Engineer: The target is a DUF721 domain-containing protein from a Bacteroidales bacterium.

Target sequence: MRREKSRTVAEVLQEYIKEDNLESGLLCARIFEAWDLVLLDMTASYYKPEEISGLTLNKFFRDGVLSCKISSSVLRSQLFFQLESIRNRINTMLQEEHVLKITIY

Starting minibinder: SEEEEEELVKIVEKILKKLKKLRKKSPNNYRVYFILLIIMKAISVAEEDDDGNSEAVPKAIRILEAVMEAIEENSSDKYFINLYRELR

Backbone model:
């Protein structure tokens, strides 16, 4: 009766992720949540949390490029001047430089 | 800590079983990935506090139990987002 269990919770999760090749989907989820948190913090004076999540209509990440569709032209203009700062904050939250460029449209 | 670890394993395994069923019906369900993100964060919080603070593990367990209930109730995406953000 040898240790056919004794797995840590981290090991259980890693086996699940590896078995089904979920690594890239998880990275996207981490990036998208980081975007939402940074946006929420930057706009806290103007928007409620519910409103700000609705202002990013779509997020896409591929080949190091995070693309975000922003429904407000005023917000889009404001974010345009801060994209490098946002990128740095996201990568700091991720503890690795995954996002190489942000585009908004 | 060993008791806490075993409790975490039990809860996570239950959640992963439910996620496996959801993925079979909808392979690209973003909610599945976000729930995995919640689990990863909960584990990270519990592991960082493993050296002497017992409050982080109970909090992680409560959030994971709420996740399990929310899956069964088909709660909104916003509810899952709020659970994730409580883990700070």
């Amino acid at each position: 009766m040898r240790r056919e269990k004794s797995r840590t919770v981290a090991e259980v999760l890693q086996e699940y992720i590896k078995e089904d090749n979920l690594e890239s989907g998880l990275l996207c989820a981490r990036i998208f949540e980081a975007w939402d948190l940074v946006l929420l913090d930057m706009t806290a004076s103007y928007y409620k949390p519910e409103e700000i999540s609705g202002l990013t209509l779509n997020k896409f990440f591929r080949d190091g490029v995070l693309s975000c569709k922003i429904s407000s032209s005023v917000l889009r203009s404001q974010l345009f001047f801060q994209l490098e700062s946002i990128r740095n904050r996201i990568n700091t939250m991720l503890q690795e430089e995954h996002v190489l460029k942000i585009t908004i449209y | 800590s060993e008791e806490e670890e075993e409790e975490l394993v039990k809860i996570v395994e239950k959640i992963l079983k439910k996620l496996k069923k959801l993925r079979k019906k909808s392979p690209n369900n973003y909610r599945v990935y976000f729930i995995l993100l919640i689990i990863m964060k909960a584990i990270s919080v519990a592991e960082e506090d493993d050296d002497g603070n017992s409050e982080a593990v109970p909090k992680a367990i409560r959030i994971l139990e709420a996740v399990m209930e929310a899956i069964e109730e088909n709660s909104s995406d916003k509810y899952f987002i709020n659970l994730y953000r409580e883990l700070r």

Analyst: The structures and binding effects described here may be plausible, but they are computed, not measured.

Engineer: The first round is L36I, in the binder's second helix. What happens?

Analyst: The modelled interaction is essentially unchanged. Leucine rests against target Y16, while the branched isoleucine meets target I17 and L26 instead, apparently an even trade of nonpolar contacts. The starting sequence remains the working design.

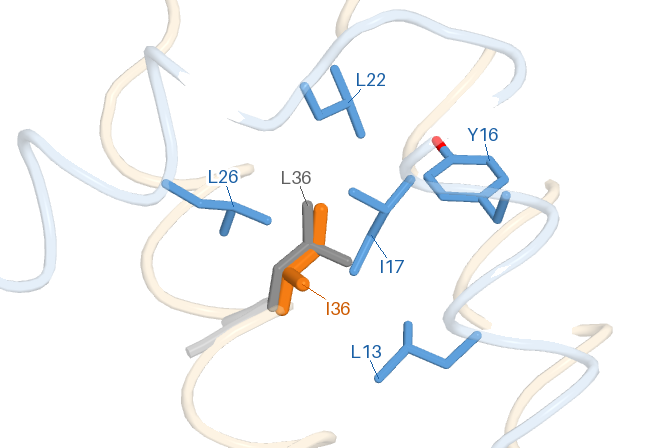
Binder L36I, with the old side chain gray, the new one orange, and target L13, Y16, I17, L22 and L26 blue. In every panel, a dashed line is a polar contact in that particular model; the description keeps to bonds found in a majority of the models.

Engineer: What about M40T, a turn further along?

Analyst: The modelled interaction gets stronger, so M40T enters the working design. Methionine lies against target L13 and L26, whereas threonine only grazes them, and binder L36 gains contact with target L22. The shorter side chain may let the neighbouring surfaces settle together.

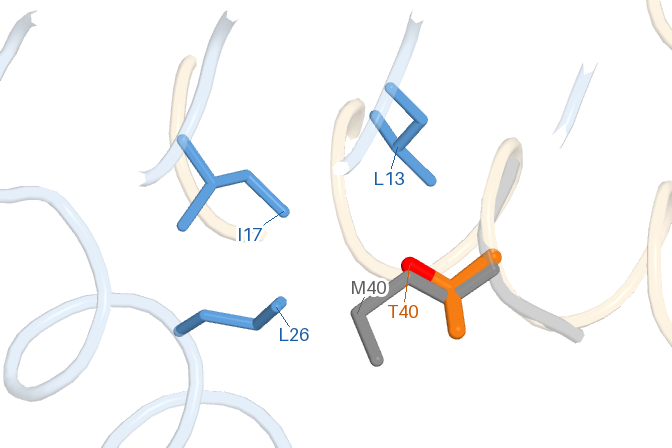
Binder M40T with target L13, I17 and L26.

Engineer: How does L19F in the first helix fare?

Analyst: It is expected to hurt, and leucine stays. The ring turns a marginal contact with target Y16 into real packing, but binder L36 loses that tyrosine and binder L16 loses a backbone hydrogen bond to it. The salt bridge from binder R85 to target E33 also goes. Binder L36 and L37 find other contacts, yet the bulky ring seems to disrupt more than it adds.

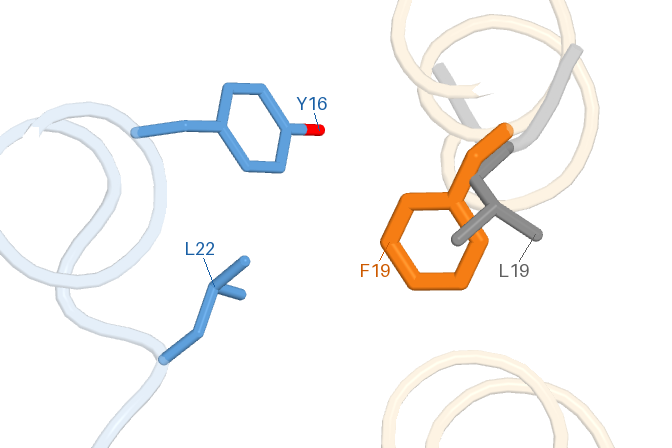
Binder L19F with target Y16 and L22.

Engineer: And E13I, in the same helix?

Analyst: The predicted effect is neutral, so it is not adopted. Glutamate's salt bridge to target R7 gives way to a faint contact with target V12, and binder E5 loses its hold on target T8 and V9. The contacts don't explain why these losses cost so little.

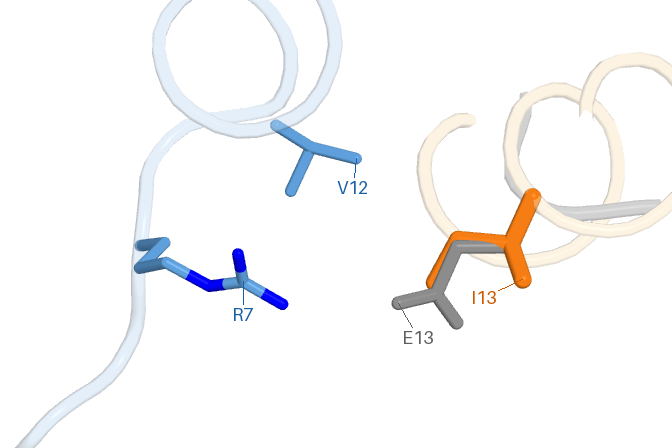
Binder E13I with target R7 and V12.

Engineer: What does L8D do, earlier in that helix?

Analyst: The modelled interaction gets weaker, and the mutation is dropped. Leucine sits against target V9, which aspartate hardly reaches. Binder E5 also loses target T8, although binder L16 and L36 gain contacts. A short, charged side chain is probably a poor partner for a nonpolar valine.

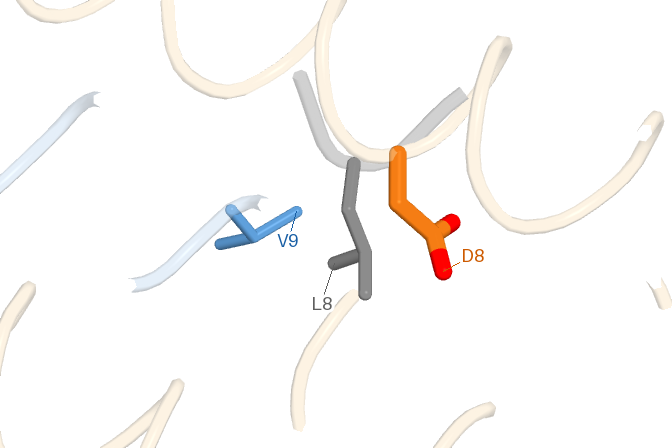
Binder L8D with target V9.

Engineer: Back in the second helix, what about L36A?

Analyst: That is expected to be a much weaker binder, so leucine stays. L36 now contacts target Y16 and L22, but with alanine the binder cannot be placed reliably, leaving no new contacts to describe. A lone methyl group plausibly leaves a hydrophobic gap.

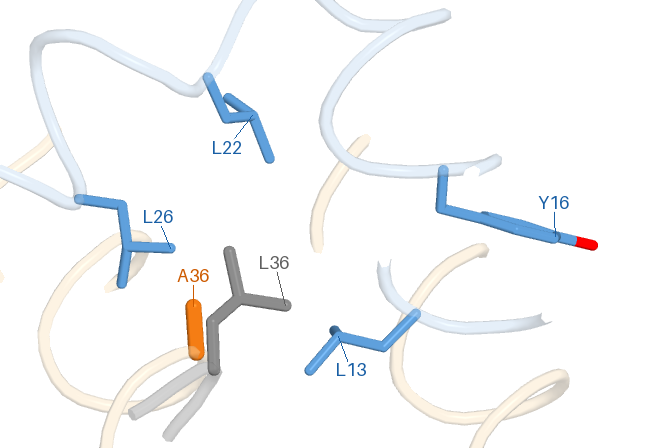
Binder L36A with target L13, Y16, L22 and L26.

Engineer: What comes of R88L, at the binder's C-terminus?

Analyst: It is expected to help, and it joins M40T in the working design. Arginine only brushes target L37, while leucine nestles against it. Pairing two leucines likely buries more nonpolar surface, without bringing along a charge that prefers water.

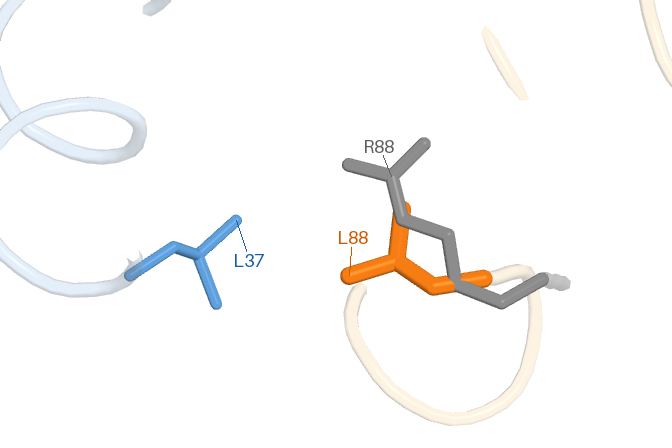
Binder R88L with target L37.

Engineer: And K78H, in the fourth helix?

Analyst: The modelled interaction holds steady, and lysine stays. Both side chains only skim target E50. Lysine forms no salt bridge there despite the opposite charges, so there seems little to lose.

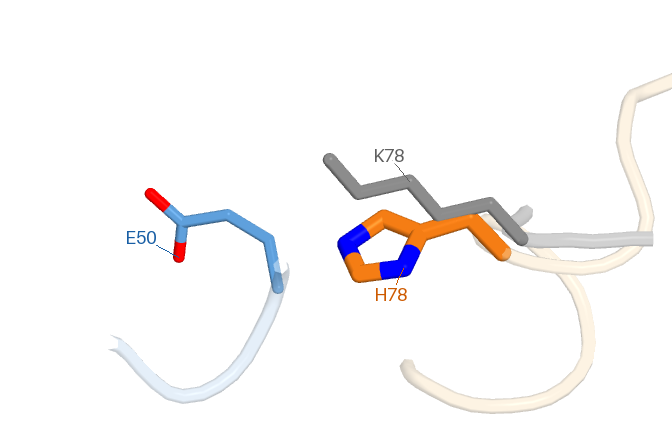
Binder K78H with target E50.

Engineer: How about E47D, in the second helix?

Analyst: No real change is expected, and the working design keeps glutamate. Its contact with target A10 is already tenuous, and the shorter aspartate has no consistent partner on the target. This position looks peripheral.

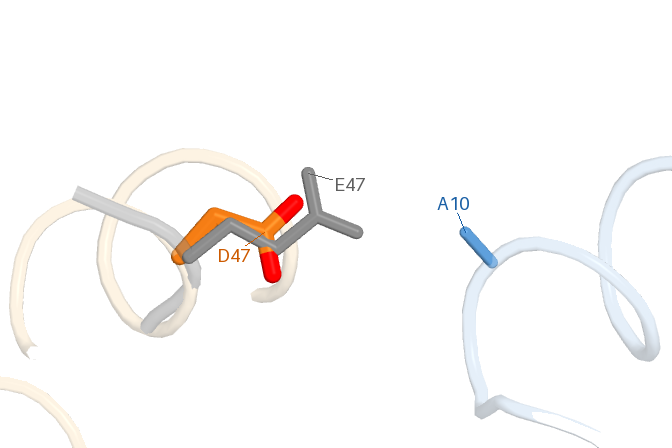
Binder E47D with target A10.

Engineer: What does L36Q do in that helix?

Analyst: The predicted effect is strongly negative, so it is discarded. Where leucine meets target Y16 and L22, glutamine yields no trustworthy arrangement of the complex. It is close to leucine in size but polar. Taken with alanine and isoleucine, this suggests the site needs both bulk and hydrophobicity.

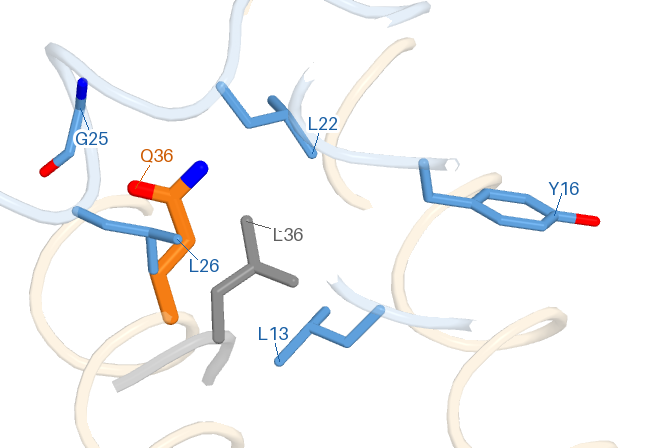
Binder L36Q with target L13, Y16, L22, G25 and L26.

Engineer: What happens with E13S, in the first helix?

Analyst: It is expected to bind about as well, and is not carried forward. Serine gives up the salt bridge to target R7 and just grazes target V12. Water may compete well for those charges, leaving the bridge little net value.

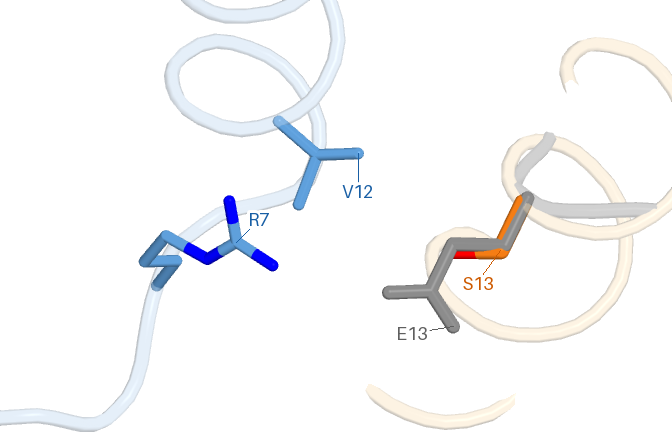
Binder E13S with target R7 and V12.

Engineer: And Y33K, in the second helix?

Analyst: The modelled interaction gets much weaker, so tyrosine stays. Its ring spreads across target L22, G25 and L26, while lysine keeps only G25. Binder E5 also loses its contacts with target T8 and V9. Having no side chain, glycine leaves a shallow surface that a broad ring probably covers better than a flexible, charged chain.

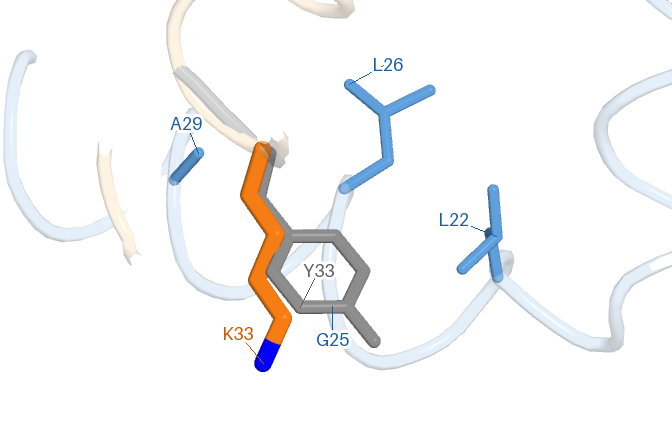
Binder Y33K with target L22, G25, L26 and A29.

Engineer: What about E13Q, in the first helix?

Analyst: The predicted effect is negligible, and glutamate remains. Glutamine has a similar shape but no charge, so the salt bridge is replaced by glancing contacts with target R7 and V12. Nonpolar, small and neutral replacements all suggest that this bridge is dispensable.

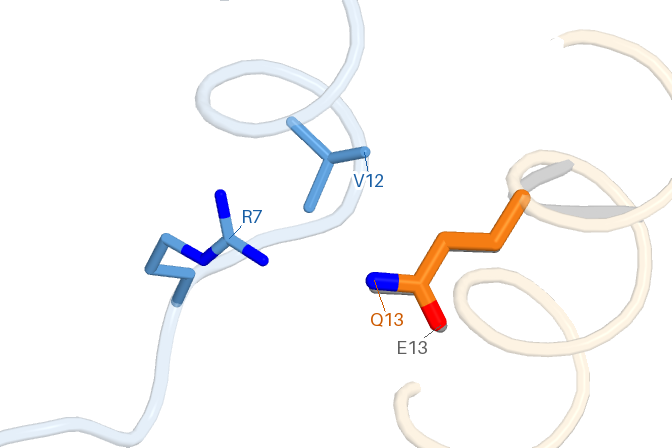
Binder E13Q with target R7 and V12.

Engineer: How does Y33L in the second helix turn out?

Analyst: It is expected to be a weaker binder, and is set aside. Leucine keeps target G25 but loses target L22 and L26, and the backbone hydrogen bond from binder K20 to target Y16 disappears. The penalty is smaller than with lysine, so being nonpolar may compensate in part, without replacing the ring's reach.

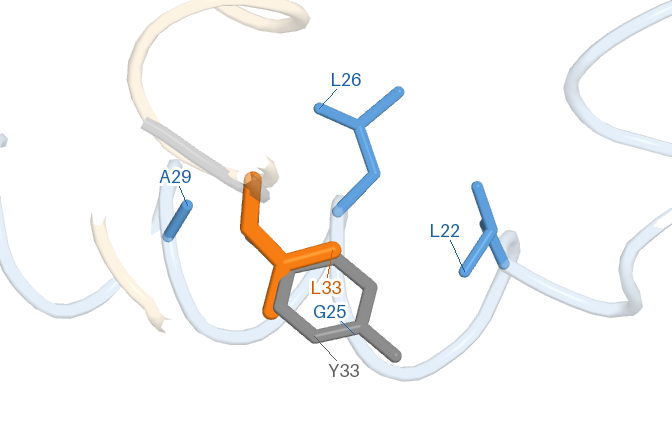
Binder Y33L with target L22, G25, L26 and A29.

Engineer: And I81S, in the fourth helix?

Analyst: The predicted effect is negative, so isoleucine stays. It only brushes target E33, and serine makes no lasting target contact, which hardly explains the result. Isoleucine might support the binder's own fold or position neighbouring side chains.

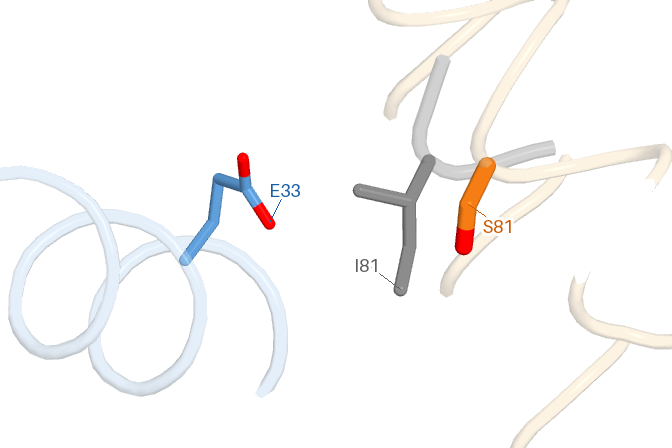
Binder I81S with target E33.

Engineer: What does I43V do in the second helix?

Analyst: The modelled interaction is about as strong as before, and the working design is unchanged. Valine, one carbon smaller, still meets target V9, A10 and L13, though binder E5 loses contact with target T8. Either branched side chain appears to cover this nonpolar patch.

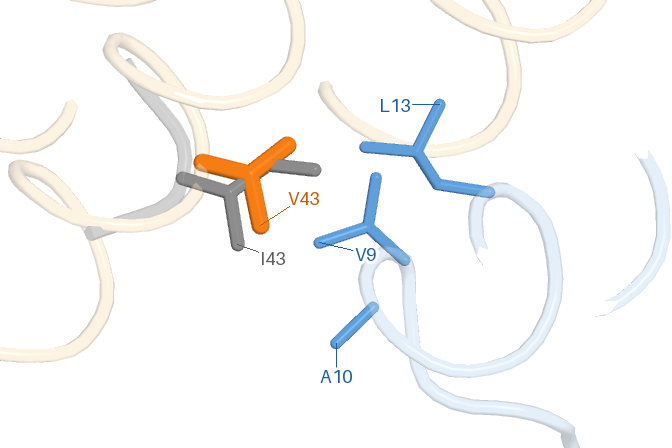
Binder I43V with target V9, A10 and L13.

Engineer: And V9L, in the binder's first helix?

Analyst: It is expected neither to help nor to hurt, so valine stays. Leucine keeps the contact with target V9 and adds target V12. However, binder E5 loses target T8 and its hydrogen bond to the backbone of target V9, and binder E13 loses its salt bridge. The extra packing seems to bring no net gain.

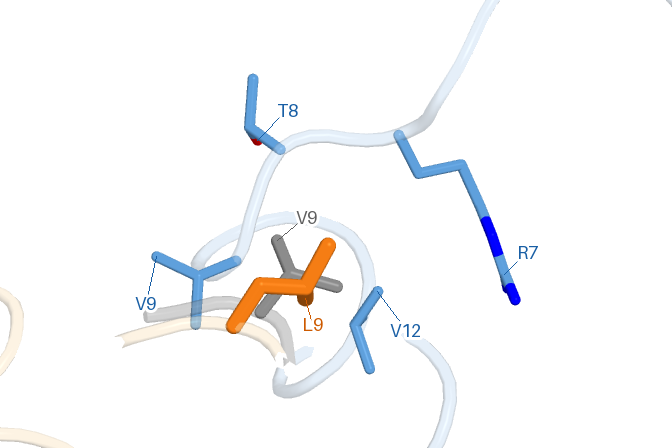
Binder V9L with target R7, T8, V9 and V12.

Engineer: Which design comes out best overall?

Analyst: M40T/R88L, which is expected to be a much stronger binder than the starting design and has a confidently predicted interface.

Its sequence: SEEEEEELVKIVEKILKKLKKLRKKSPNNYRVYFILLIITKAISVAEEDDDGNSEAVPKAIRILEAVMEAIEENSSDKYFINLYRELL

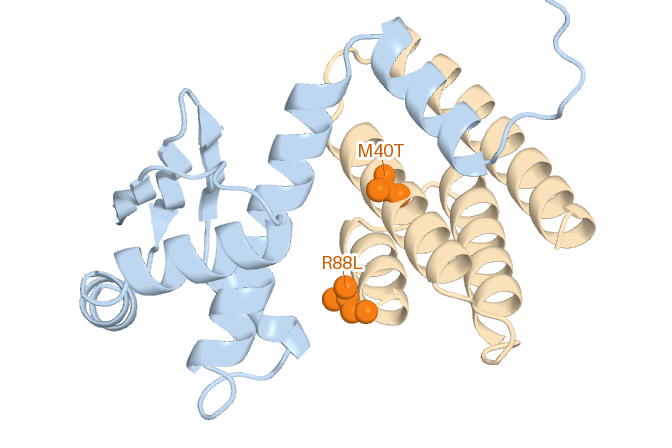
The whole final complex, with the target pale blue, the binder pale orange and the M40T/R88L side chains as orange spheres.

Engineer: So what does this target want from a binder?

Analyst: The predictions favor well-fitted nonpolar coverage of its helices. The most sensitive binder positions tested are 36, which needs a bulky aliphatic side chain against target Y16 and L22, and 33, where tyrosine spans target L22, G25 and L26. They also favor leucine at binder position 8 against target V9, leucine at binder position 88 against target L37, and isoleucine or valine at binder position 43. Binder I81 matters too, for less clear reasons.

More bulk is not always favored: in the binder, threonine outperforms methionine at 40, and leucine outperforms phenylalanine at 19. Binder positions 9, 13, 47 and 78 tolerate the mutations tried. The salt bridges from binder R23 to target D20 and from binder R85 to target E33 persist, but no round tests them directly. Above all, the predictions favor avoiding a tiny or polar residue at binder position 36, loss of the ring at 33, and a short, charged side chain at 8.